# Substitutions in a minibinder against Pseudomonas single-stranded DNA-binding protein

The target was single-stranded DNA-binding protein from Pseudomonas.

Target sequence: MNYIDNLDENHATVTGVMIGESQTFEHRANLRTLQISARSYGKTFYEDKRESHRERLMIELHDNAAEKAEYYQAGDILHIRGQLQVRKWFDGHGVQQIRVVIVVDDHRKVNKLEKSPHNPAGQESAVAVNRQAG

Starting minibinder sequence: SAEIEAVLRELDLLEAVVDDLDEGQLFRAFADVVENASPEAQRAAVRRYPRIARRLGLPEDDEARYRALLEKIERFRARQ

Modelled complex:
Amino acid sequence: MNYIDNLDENHATVTGVMIGESQTFEHRANLRTLQISARSYGKTFYEDKRESHRERLMIELHDNAAEKAEYYQAGDILHIRGQLQVRKWFDGHGVQQIRVVIVVDDHRKVNKLEKSPHNPAGQESAVAVNRQAG
Amino acid sequence: SAEIEAVLRELDLLEAVVDDLDEGQLFRAFADVVENASPEAQRAAVRRYPRIARRLGLPEDDEARYRALLEKIERFRARQ
């Protein structure tokens, strides 16, 4: 295929707030999932006016990405970059479930005060090292 | 200042999800944003986000709200 025909792009970049706790899976040691609440802006099926909306997005982290996400907590602001995939399965009642997920390429916690000049880590109290607590 | 703007920007994101977090999660997230910020930024945070402050049970008075925030952070860290 010619890269001129690279119209098959699949990129998702979102910043949002982590909701709930992340999940791991007993037989998938290198897999972690979490949910974020992120803004979308635009029209919807019901409204012909551009407005902000909240989207709950499922985030899937594999391998090193999963390990780096271990200490994220509900309320953390996360920057996520990856691609969309569709997961399909049958639940315990035999009903097919379909979910769009973001499979992560890169992620980070948004850190506004990693080295604050007014209260650097370790200068005032043990409180300054709380960002290491999981 | 750049510090205050960064804190307020993060708090805008947090305020958008206040109904998606329980009080403990909301407090931890709020504290993570402000605990190492300057006193000026901490005061701006509690003054400009009254919905969050109310959810956390902080007083309506600006000075009392700030002092209550600091006390609440100290208690939370003492239990860690």

All structures and binding outcomes described here were computed, and laboratory measurements might not agree with them.

## Binder helices 1 and 2 against the target's strands

The first design combined A29→R and E35→L, both in binder helix 2, and it underperformed the starting sequence in silico. Binder A29 had rested against target G75, while binder E35 had no stable contact. After the change, the binder could not be placed on the target with confidence. Because glycine has no side chain, a residue facing it lies close to the backbone, so arginine may have lacked room, although the two substitutions were not separated. The starting sequence remained the running best.

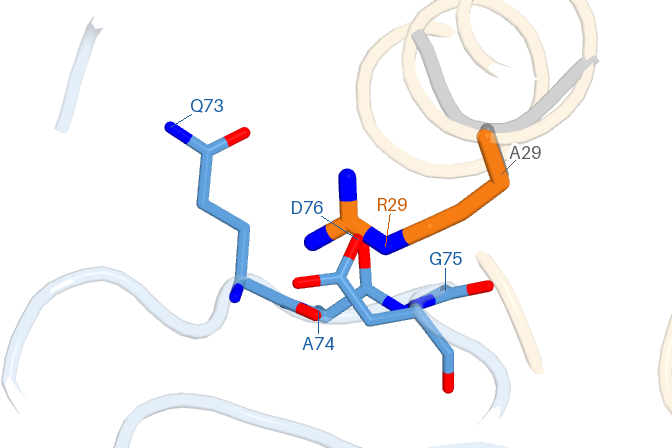
Binder A29→R is overlaid on the earlier pose near target Q73, A74, G75 and D76, with the old side chain in gray, the new one in orange and target residues in blue. Here and below, any dashes link polar atoms that lie close in one sampled model; a bond that most other predictions lack is treated as absent in the text.

A16→E, in helix 1, was predicted to be harmless but offered no advantage. The alanine had leaned on target R54. In a shifted pose, the glutamate kept that contact, added a backbone hydrogen bond to R54 and formed a salt bridge with target R39. The cost of drawing charged groups out of water may have offset these additions. The substitution was not kept.

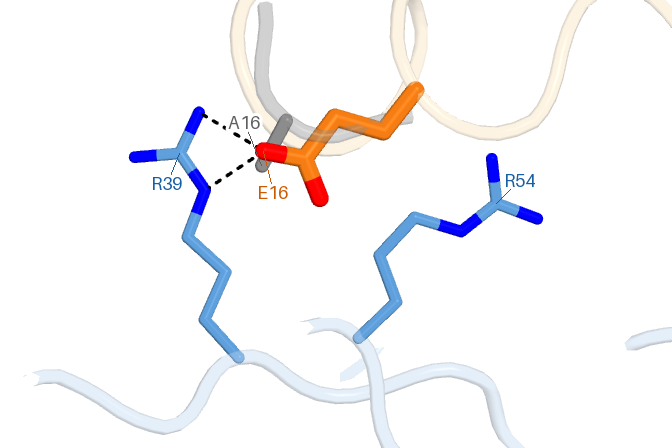
Binder A16→E is shown with target R39 and R54.

Pairing E3→M in helix 1 with R77→L in helix 5 gave a design that was inferior by the score. Binder E3 had only grazed target L113, and binder R77 had no lasting partner, yet the variant had no reliable binding pose. The old contacts did not explain the loss, and both substitutions were dropped.

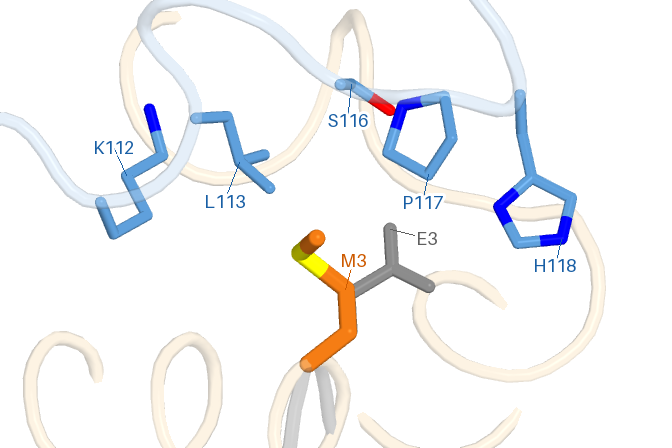
Binder E3→M is overlaid on the earlier pose near target K112, L113, S116, P117 and H118.

With L13→M in helix 1, the modelled interaction got stronger. The leucine had packed against target I77 alone. The pose shifted, and the methionine held I77 while also reaching target T15, G16 and V17. Methionine is about as bulky as leucine but longer and unbranched, which probably let it lie across more of the strand surface while keeping the contact nonpolar. This design became the running best, and M13 was carried forward.

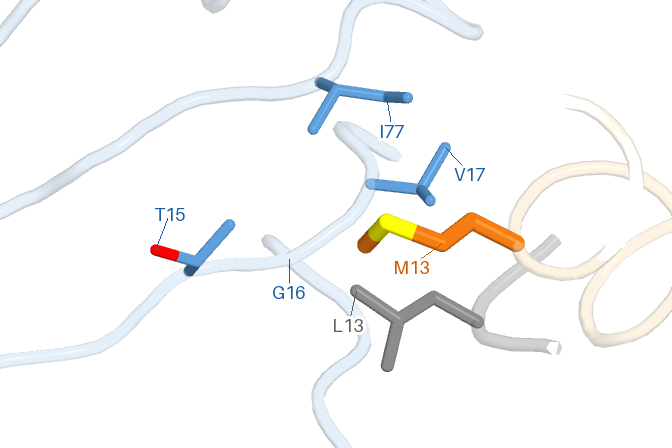
Binder L13→M is shown with target T15, G16, V17 and I77.

A16→E was then tried alongside M13, and the design performed on a par with the running best in silico. Where alanine had simply touched target R54, glutamate also formed salt bridges with both R39 and R54. Complementary charge at this site again brought no net predicted gain, and alanine stayed.

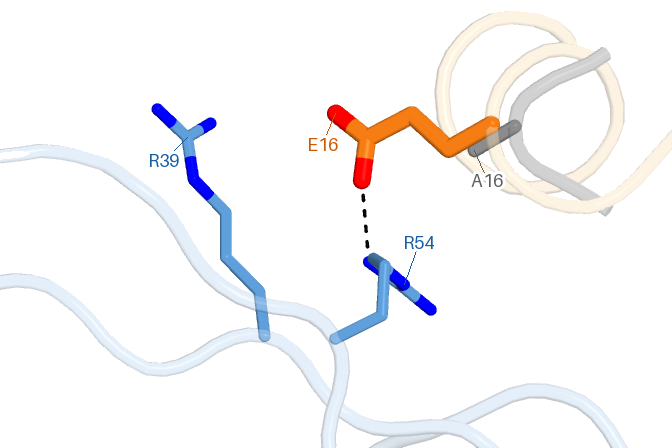
Binder A16→E is drawn beside target R39 and R54.

## Around target Q73 to D76

R28→A, in helix 2, was predicted to be very harmful. The arginine had lain against target Q73 and hydrogen-bonded to it, with a further hydrogen bond to the backbone of target A74 and a salt bridge to target D76. With alanine, the prediction no longer settled on a pose. A methyl group could replace neither the reach nor the polar head of arginine, whose contacts apparently outweighed any repulsion from nearby target K109. R28 was retained.

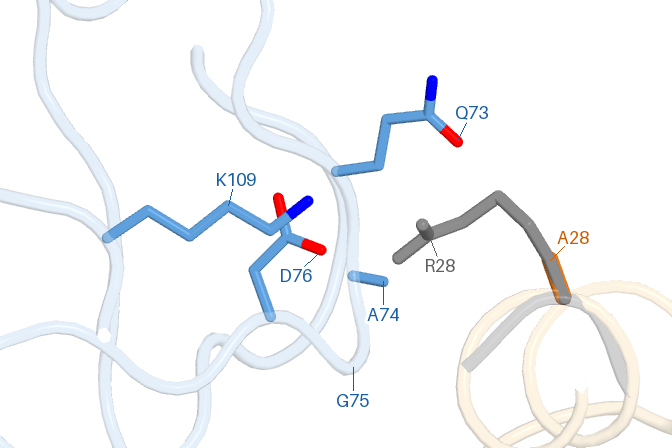
Binder R28→A is overlaid on the earlier pose near target Q73, A74, G75, D76 and K109.

A design carrying L14→Y in helix 1 underperformed the running best in silico. The leucine had made only glancing contact with target V17 and G75, but the tyrosine variant could not be docked reliably and was set aside. Light contact evidently did not guarantee spare room, and the rigid ring or its hydroxyl may have fitted poorly.

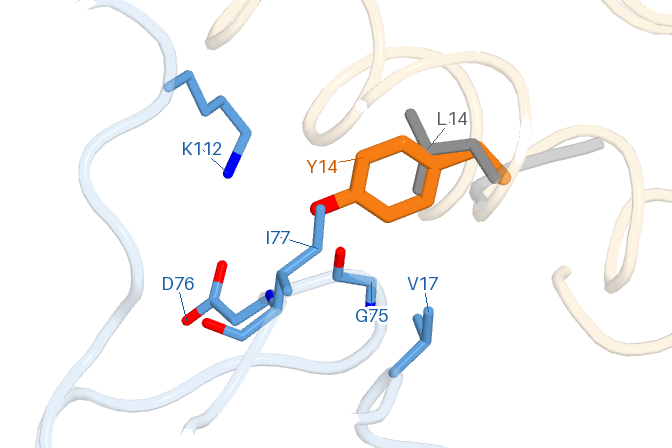
Binder L14→Y is overlaid on the earlier pose near target V17, G75, D76, I77 and K112.

When D20→S in helix 1 was combined with R28→Q, the modelled interaction got much weaker. Binder D20 had touched target I19 and formed a salt bridge with target R56, so this design removed the charged partners of both R56 and D76. Its placement was uncertain, and it was discarded. Glutamine can form hydrogen bonds but is neutral and shorter than arginine. Given the alanine result, losing R28 could have been enough, which left the contribution of D20 unresolved.

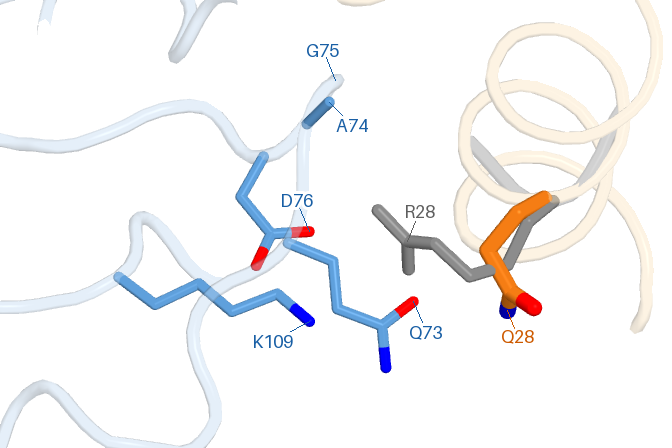
Binder R28→Q is overlaid on the earlier pose near target Q73, A74, G75, D76 and K109.

R9→K in helix 1, together with L21→Y in the loop after it, was far inferior by the score. Binder R9 had no consistent contact, whereas binder L21 had sat against target A74 and G75. No trustworthy pose emerged for the variant. Crowding of the target backbone by tyrosine seemed a likelier cause than the conservative lysine substitution, but neither was tested alone. Neither was kept.

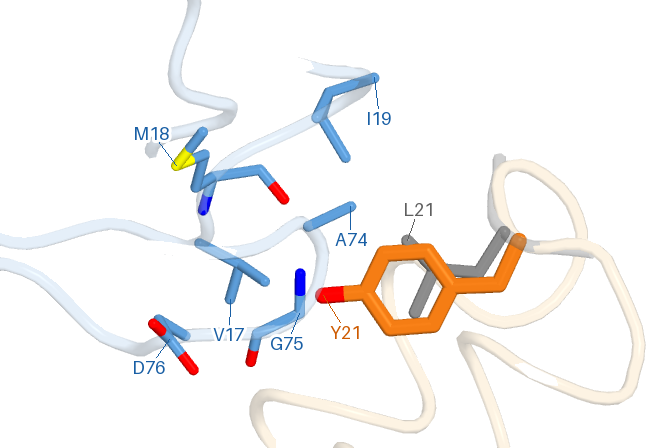
Binder L21→Y is overlaid on the earlier pose near target V17, M18, I19, A74, G75 and D76.

Q25→E, in helix 2, left the modelled interaction essentially unchanged. The pose moved, but glutamate rested on target A74 as glutamine had. The two side chains are nearly the same shape, and this contact appeared indifferent to the added charge. The running best stood.

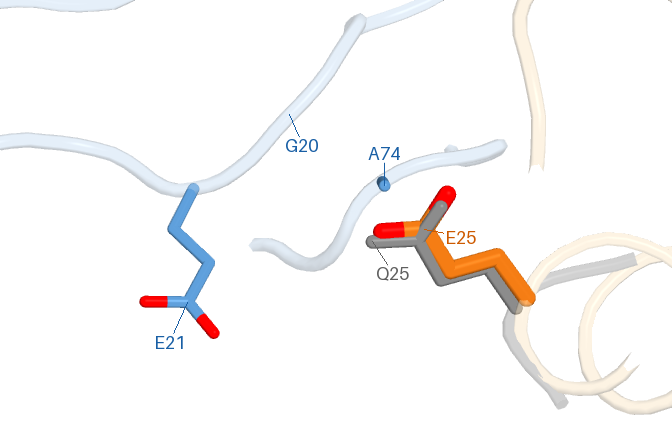
Binder Q25→E is shown with target G20, E21 and A74.

The helix 1 pair V7→I and L14→D was predicted to be strongly harmful. Binder V7 had brushed target L113, and binder L14 had been at the edge of contact with target V17 and G75. The variant lacked a dependable pose and was rejected. Placing a short, charged aspartate beside a nonpolar surface was a plausible cause, although an effect of the larger isoleucine could not be excluded.

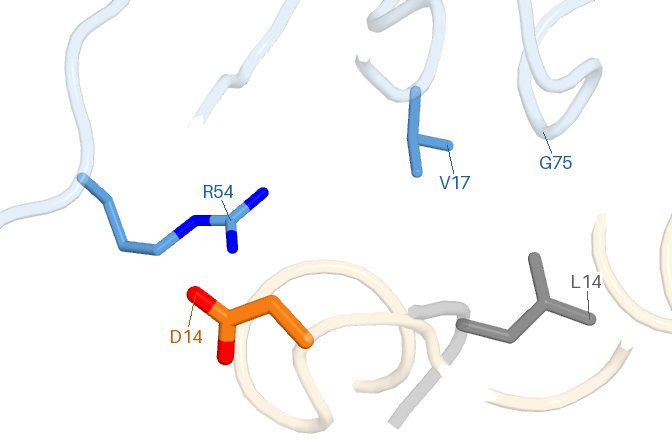
Binder L14→D is overlaid on the earlier pose near target V17, R54 and G75.

The design with L14→A and A29→I underperformed in silico by a wide margin. Both original residues had lain near target G75, with L14 also close to target V17. Shrinking one while enlarging the other left the binder without a well-defined position. Lost nonpolar surface at position 14, crowding by the branched isoleucine at position 29, or both could have been responsible. The running best still differed from the start only by M13.

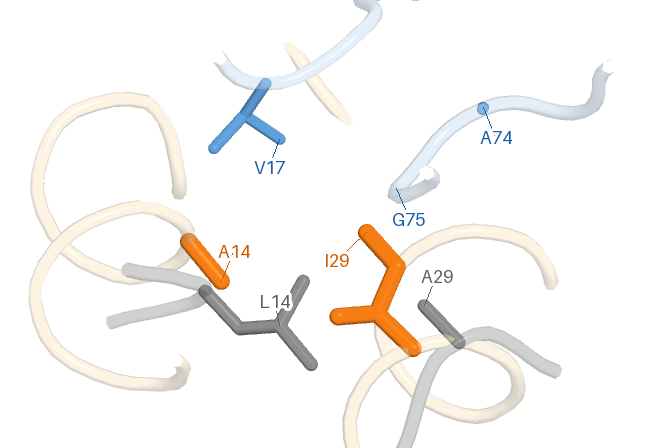
Binder A29→I and L14→A are shown with target V17, A74 and G75.

## The target loop from V110 to L113 and the surrounding interface

E10→R in helix 1 and Q25→S in helix 2 together produced a design far superior by the score. Binder E10 had packed against target I77 and K112. The arginine kept I77, reached target L113 and hydrogen-bonded to the backbone of target N111, while the serine preserved the contact with target A74.

The pose also shifted. Binder E3 gained a hydrogen bond to target S116, binder L14 settled onto target V17, and binder E35 formed a salt bridge with target K112, while the salt bridge between binder D32 and target K109 was lost. The arginine's hold on the loop was an attractive explanation, but the smaller serine may have helped the binder move, so the gain belonged to the pair. Both joined M13 in the new running best.

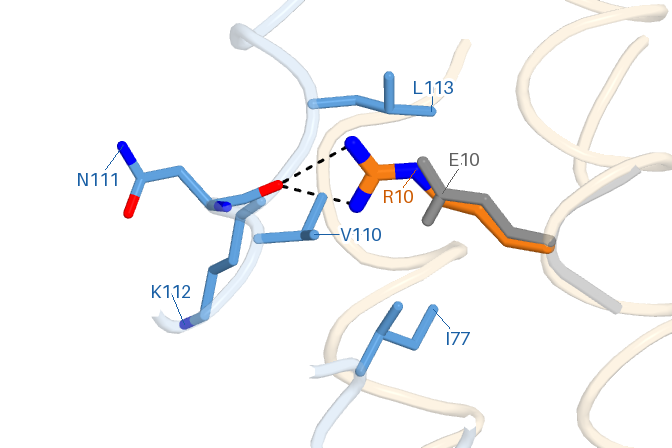
Binder E10→R is shown with target I77, V110, N111, K112 and L113, with the old binder overlaid on the new pose.

Introducing L14→Q and R28→E made the modelled interaction much weaker. At position 14, packing against target V17 gave way to a hydrogen bond with the backbone of target G75. The glutamate at position 28 still touched target Q73 but had neither the arginine's hydrogen bonds nor its salt bridge to target D76. In the altered pose, binder D32 regained its salt bridge with target K109, but binder E3 and N36 lost hydrogen bonds to target S116. Reversing the charge near D76 was probably costly, in line with the earlier R28 variants, though the polar residue at position 14 may have contributed. Both substitutions were dropped.

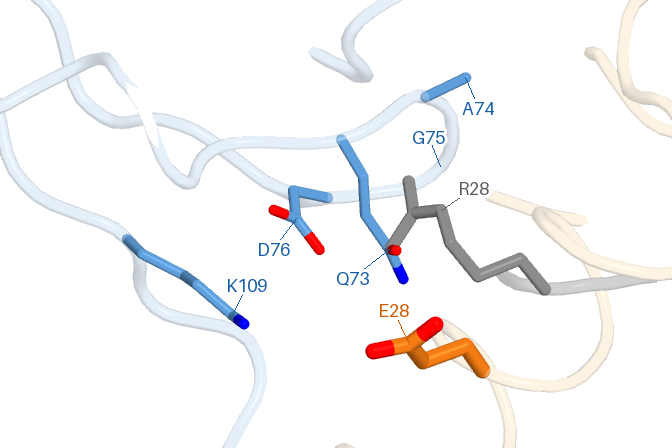
Binder R28→E is shown with target Q73, A74, G75, D76 and K109.

R10→W greatly underperformed the running best in silico. The tryptophan lay against target I77, V110, N111 and K112, but lacked the arginine's hydrogen bond to the N111 backbone and its contact with L113. As the pose changed, binder A6 also left target L113 and binder L14 left target V17. This suggested that the loop was better served by a long, flexible hydrogen-bond donor than by aromatic bulk. R10 stayed.

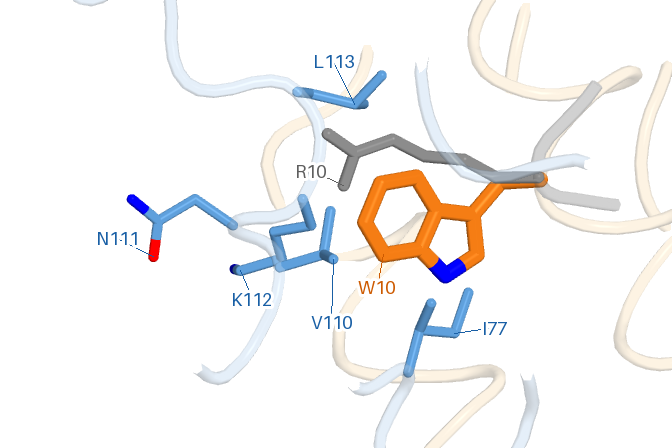
Binder R10→W is shown with target I77, V110, N111, K112 and L113.

On its own, E3→M was predicted to be harmless, with no benefit either. The hydrogen bond to target S116 was replaced by a faint contact with target L113, and the shifted binder lost a backbone hydrogen bond between its N36 and target S116. Bonds to S116 therefore seemed to matter little. The result also hinted that R77→L had contributed to the earlier paired loss, although the background had since changed. E3 was retained.

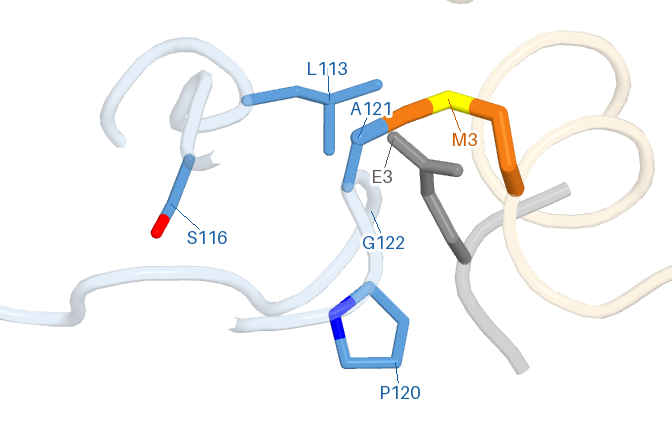
Binder E3→M is shown with target L113, S116, P120, A121 and G122.

A16→F was about equal to the running best by the score. The ring extended the alanine's contact with target R54 to target R39, S52 and H53. The pose shifted, giving binder R10 additional contacts with target V110 and N111, but binder M13 lost target V17 and binder V17 lost target I19. Gains in one place were apparently cancelled in another, and the substitution was not adopted.

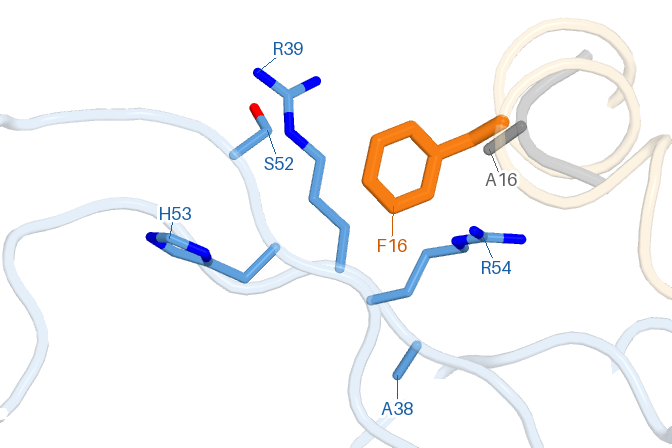
Binder A16→F is shown with target A38, R39, S52, H53 and R54.

The design with A29→G in helix 2 outperformed the running best in silico. The alanine's contact with target G75 gave way to a backbone hydrogen bond between the glycine and target N111. In the new pose, binder R10 packed against N111 and hydrogen-bonded to the backbone of target V110, and binder L14 reached target I77. Binder D32 lost its packing and salt bridge with target K112, and binder E3 lost its bond to target S116. Glycine usually destabilizes a helix, but removing the methyl group may have allowed a closer fit here, consistent with the losses in both designs that enlarged this residue. G29 was carried forward.

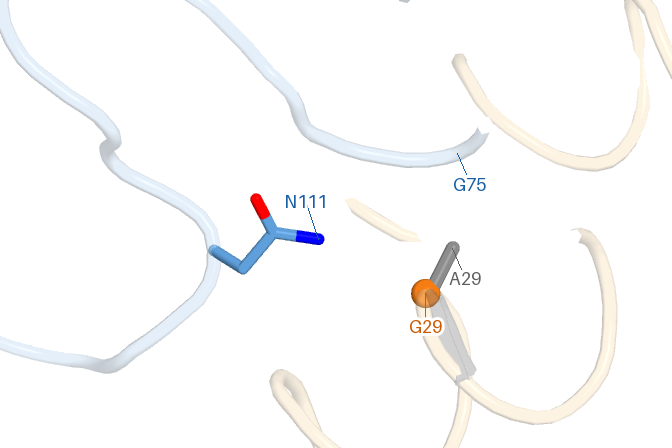
Binder A29→G is shown with target G75 and N111, with the old binder overlaid on the new pose.

## The interface as a whole

The best design overall carried E10→R, L13→M, Q25→S and A29→G. It was far superior to the starting sequence by the score, and its interface was predicted with confidence.

Final sequence: SAEIEAVLRRLDMLEAVVDDLDEGSLFRGFADVVENASPEAQRAAVRRYPRIARRLGLPEDDEARYRALLEKIERFRARQ

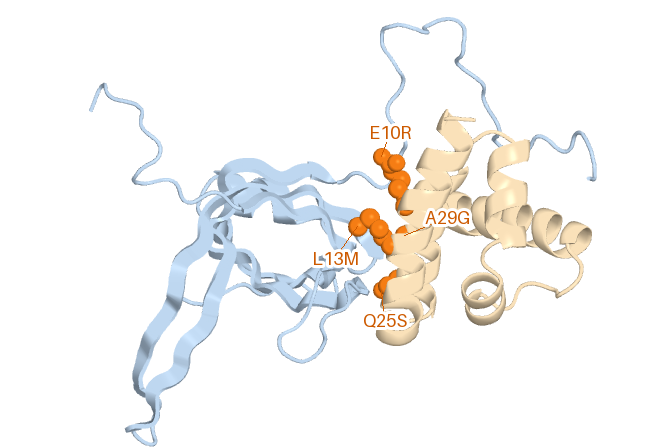
The final complex is shown with the target in pale blue, the binder in pale orange and the side chains that differ from the start as orange spheres.

The predictions favored a nonpolar center flanked by two arginines. In the center, binder M13, L14, V17 and L21 covered target T15 to V17, I19, A74, G75 and I77, with flexible methionine preferred to leucine at position 13. On one side, binder R28 engaged target Q73, A74 and D76, and every design that replaced it did far worse. On the other, binder R10 hydrogen-bonded to the backbone of target V110 and N111, a role that tryptophan did not fill. Binder D20 and D32 added salt bridges to target R56 and K109, respectively, although their individual worth was not established.

On helix 2, the predictions favored glycine at position 29 and were compatible with a small serine at position 25. They disfavored tyrosine at position 14 and, on the evidence of paired substitutions only, small or polar residues at 14, tyrosine at 21 and bulky residues at 29. Methionine at position 3, negative charge at 16 or 25 and an aromatic ring at 16 made little difference, even where they added contacts. The best predicted binding came from keeping both arginines, an aliphatic center and as little bulk as possible at position 29.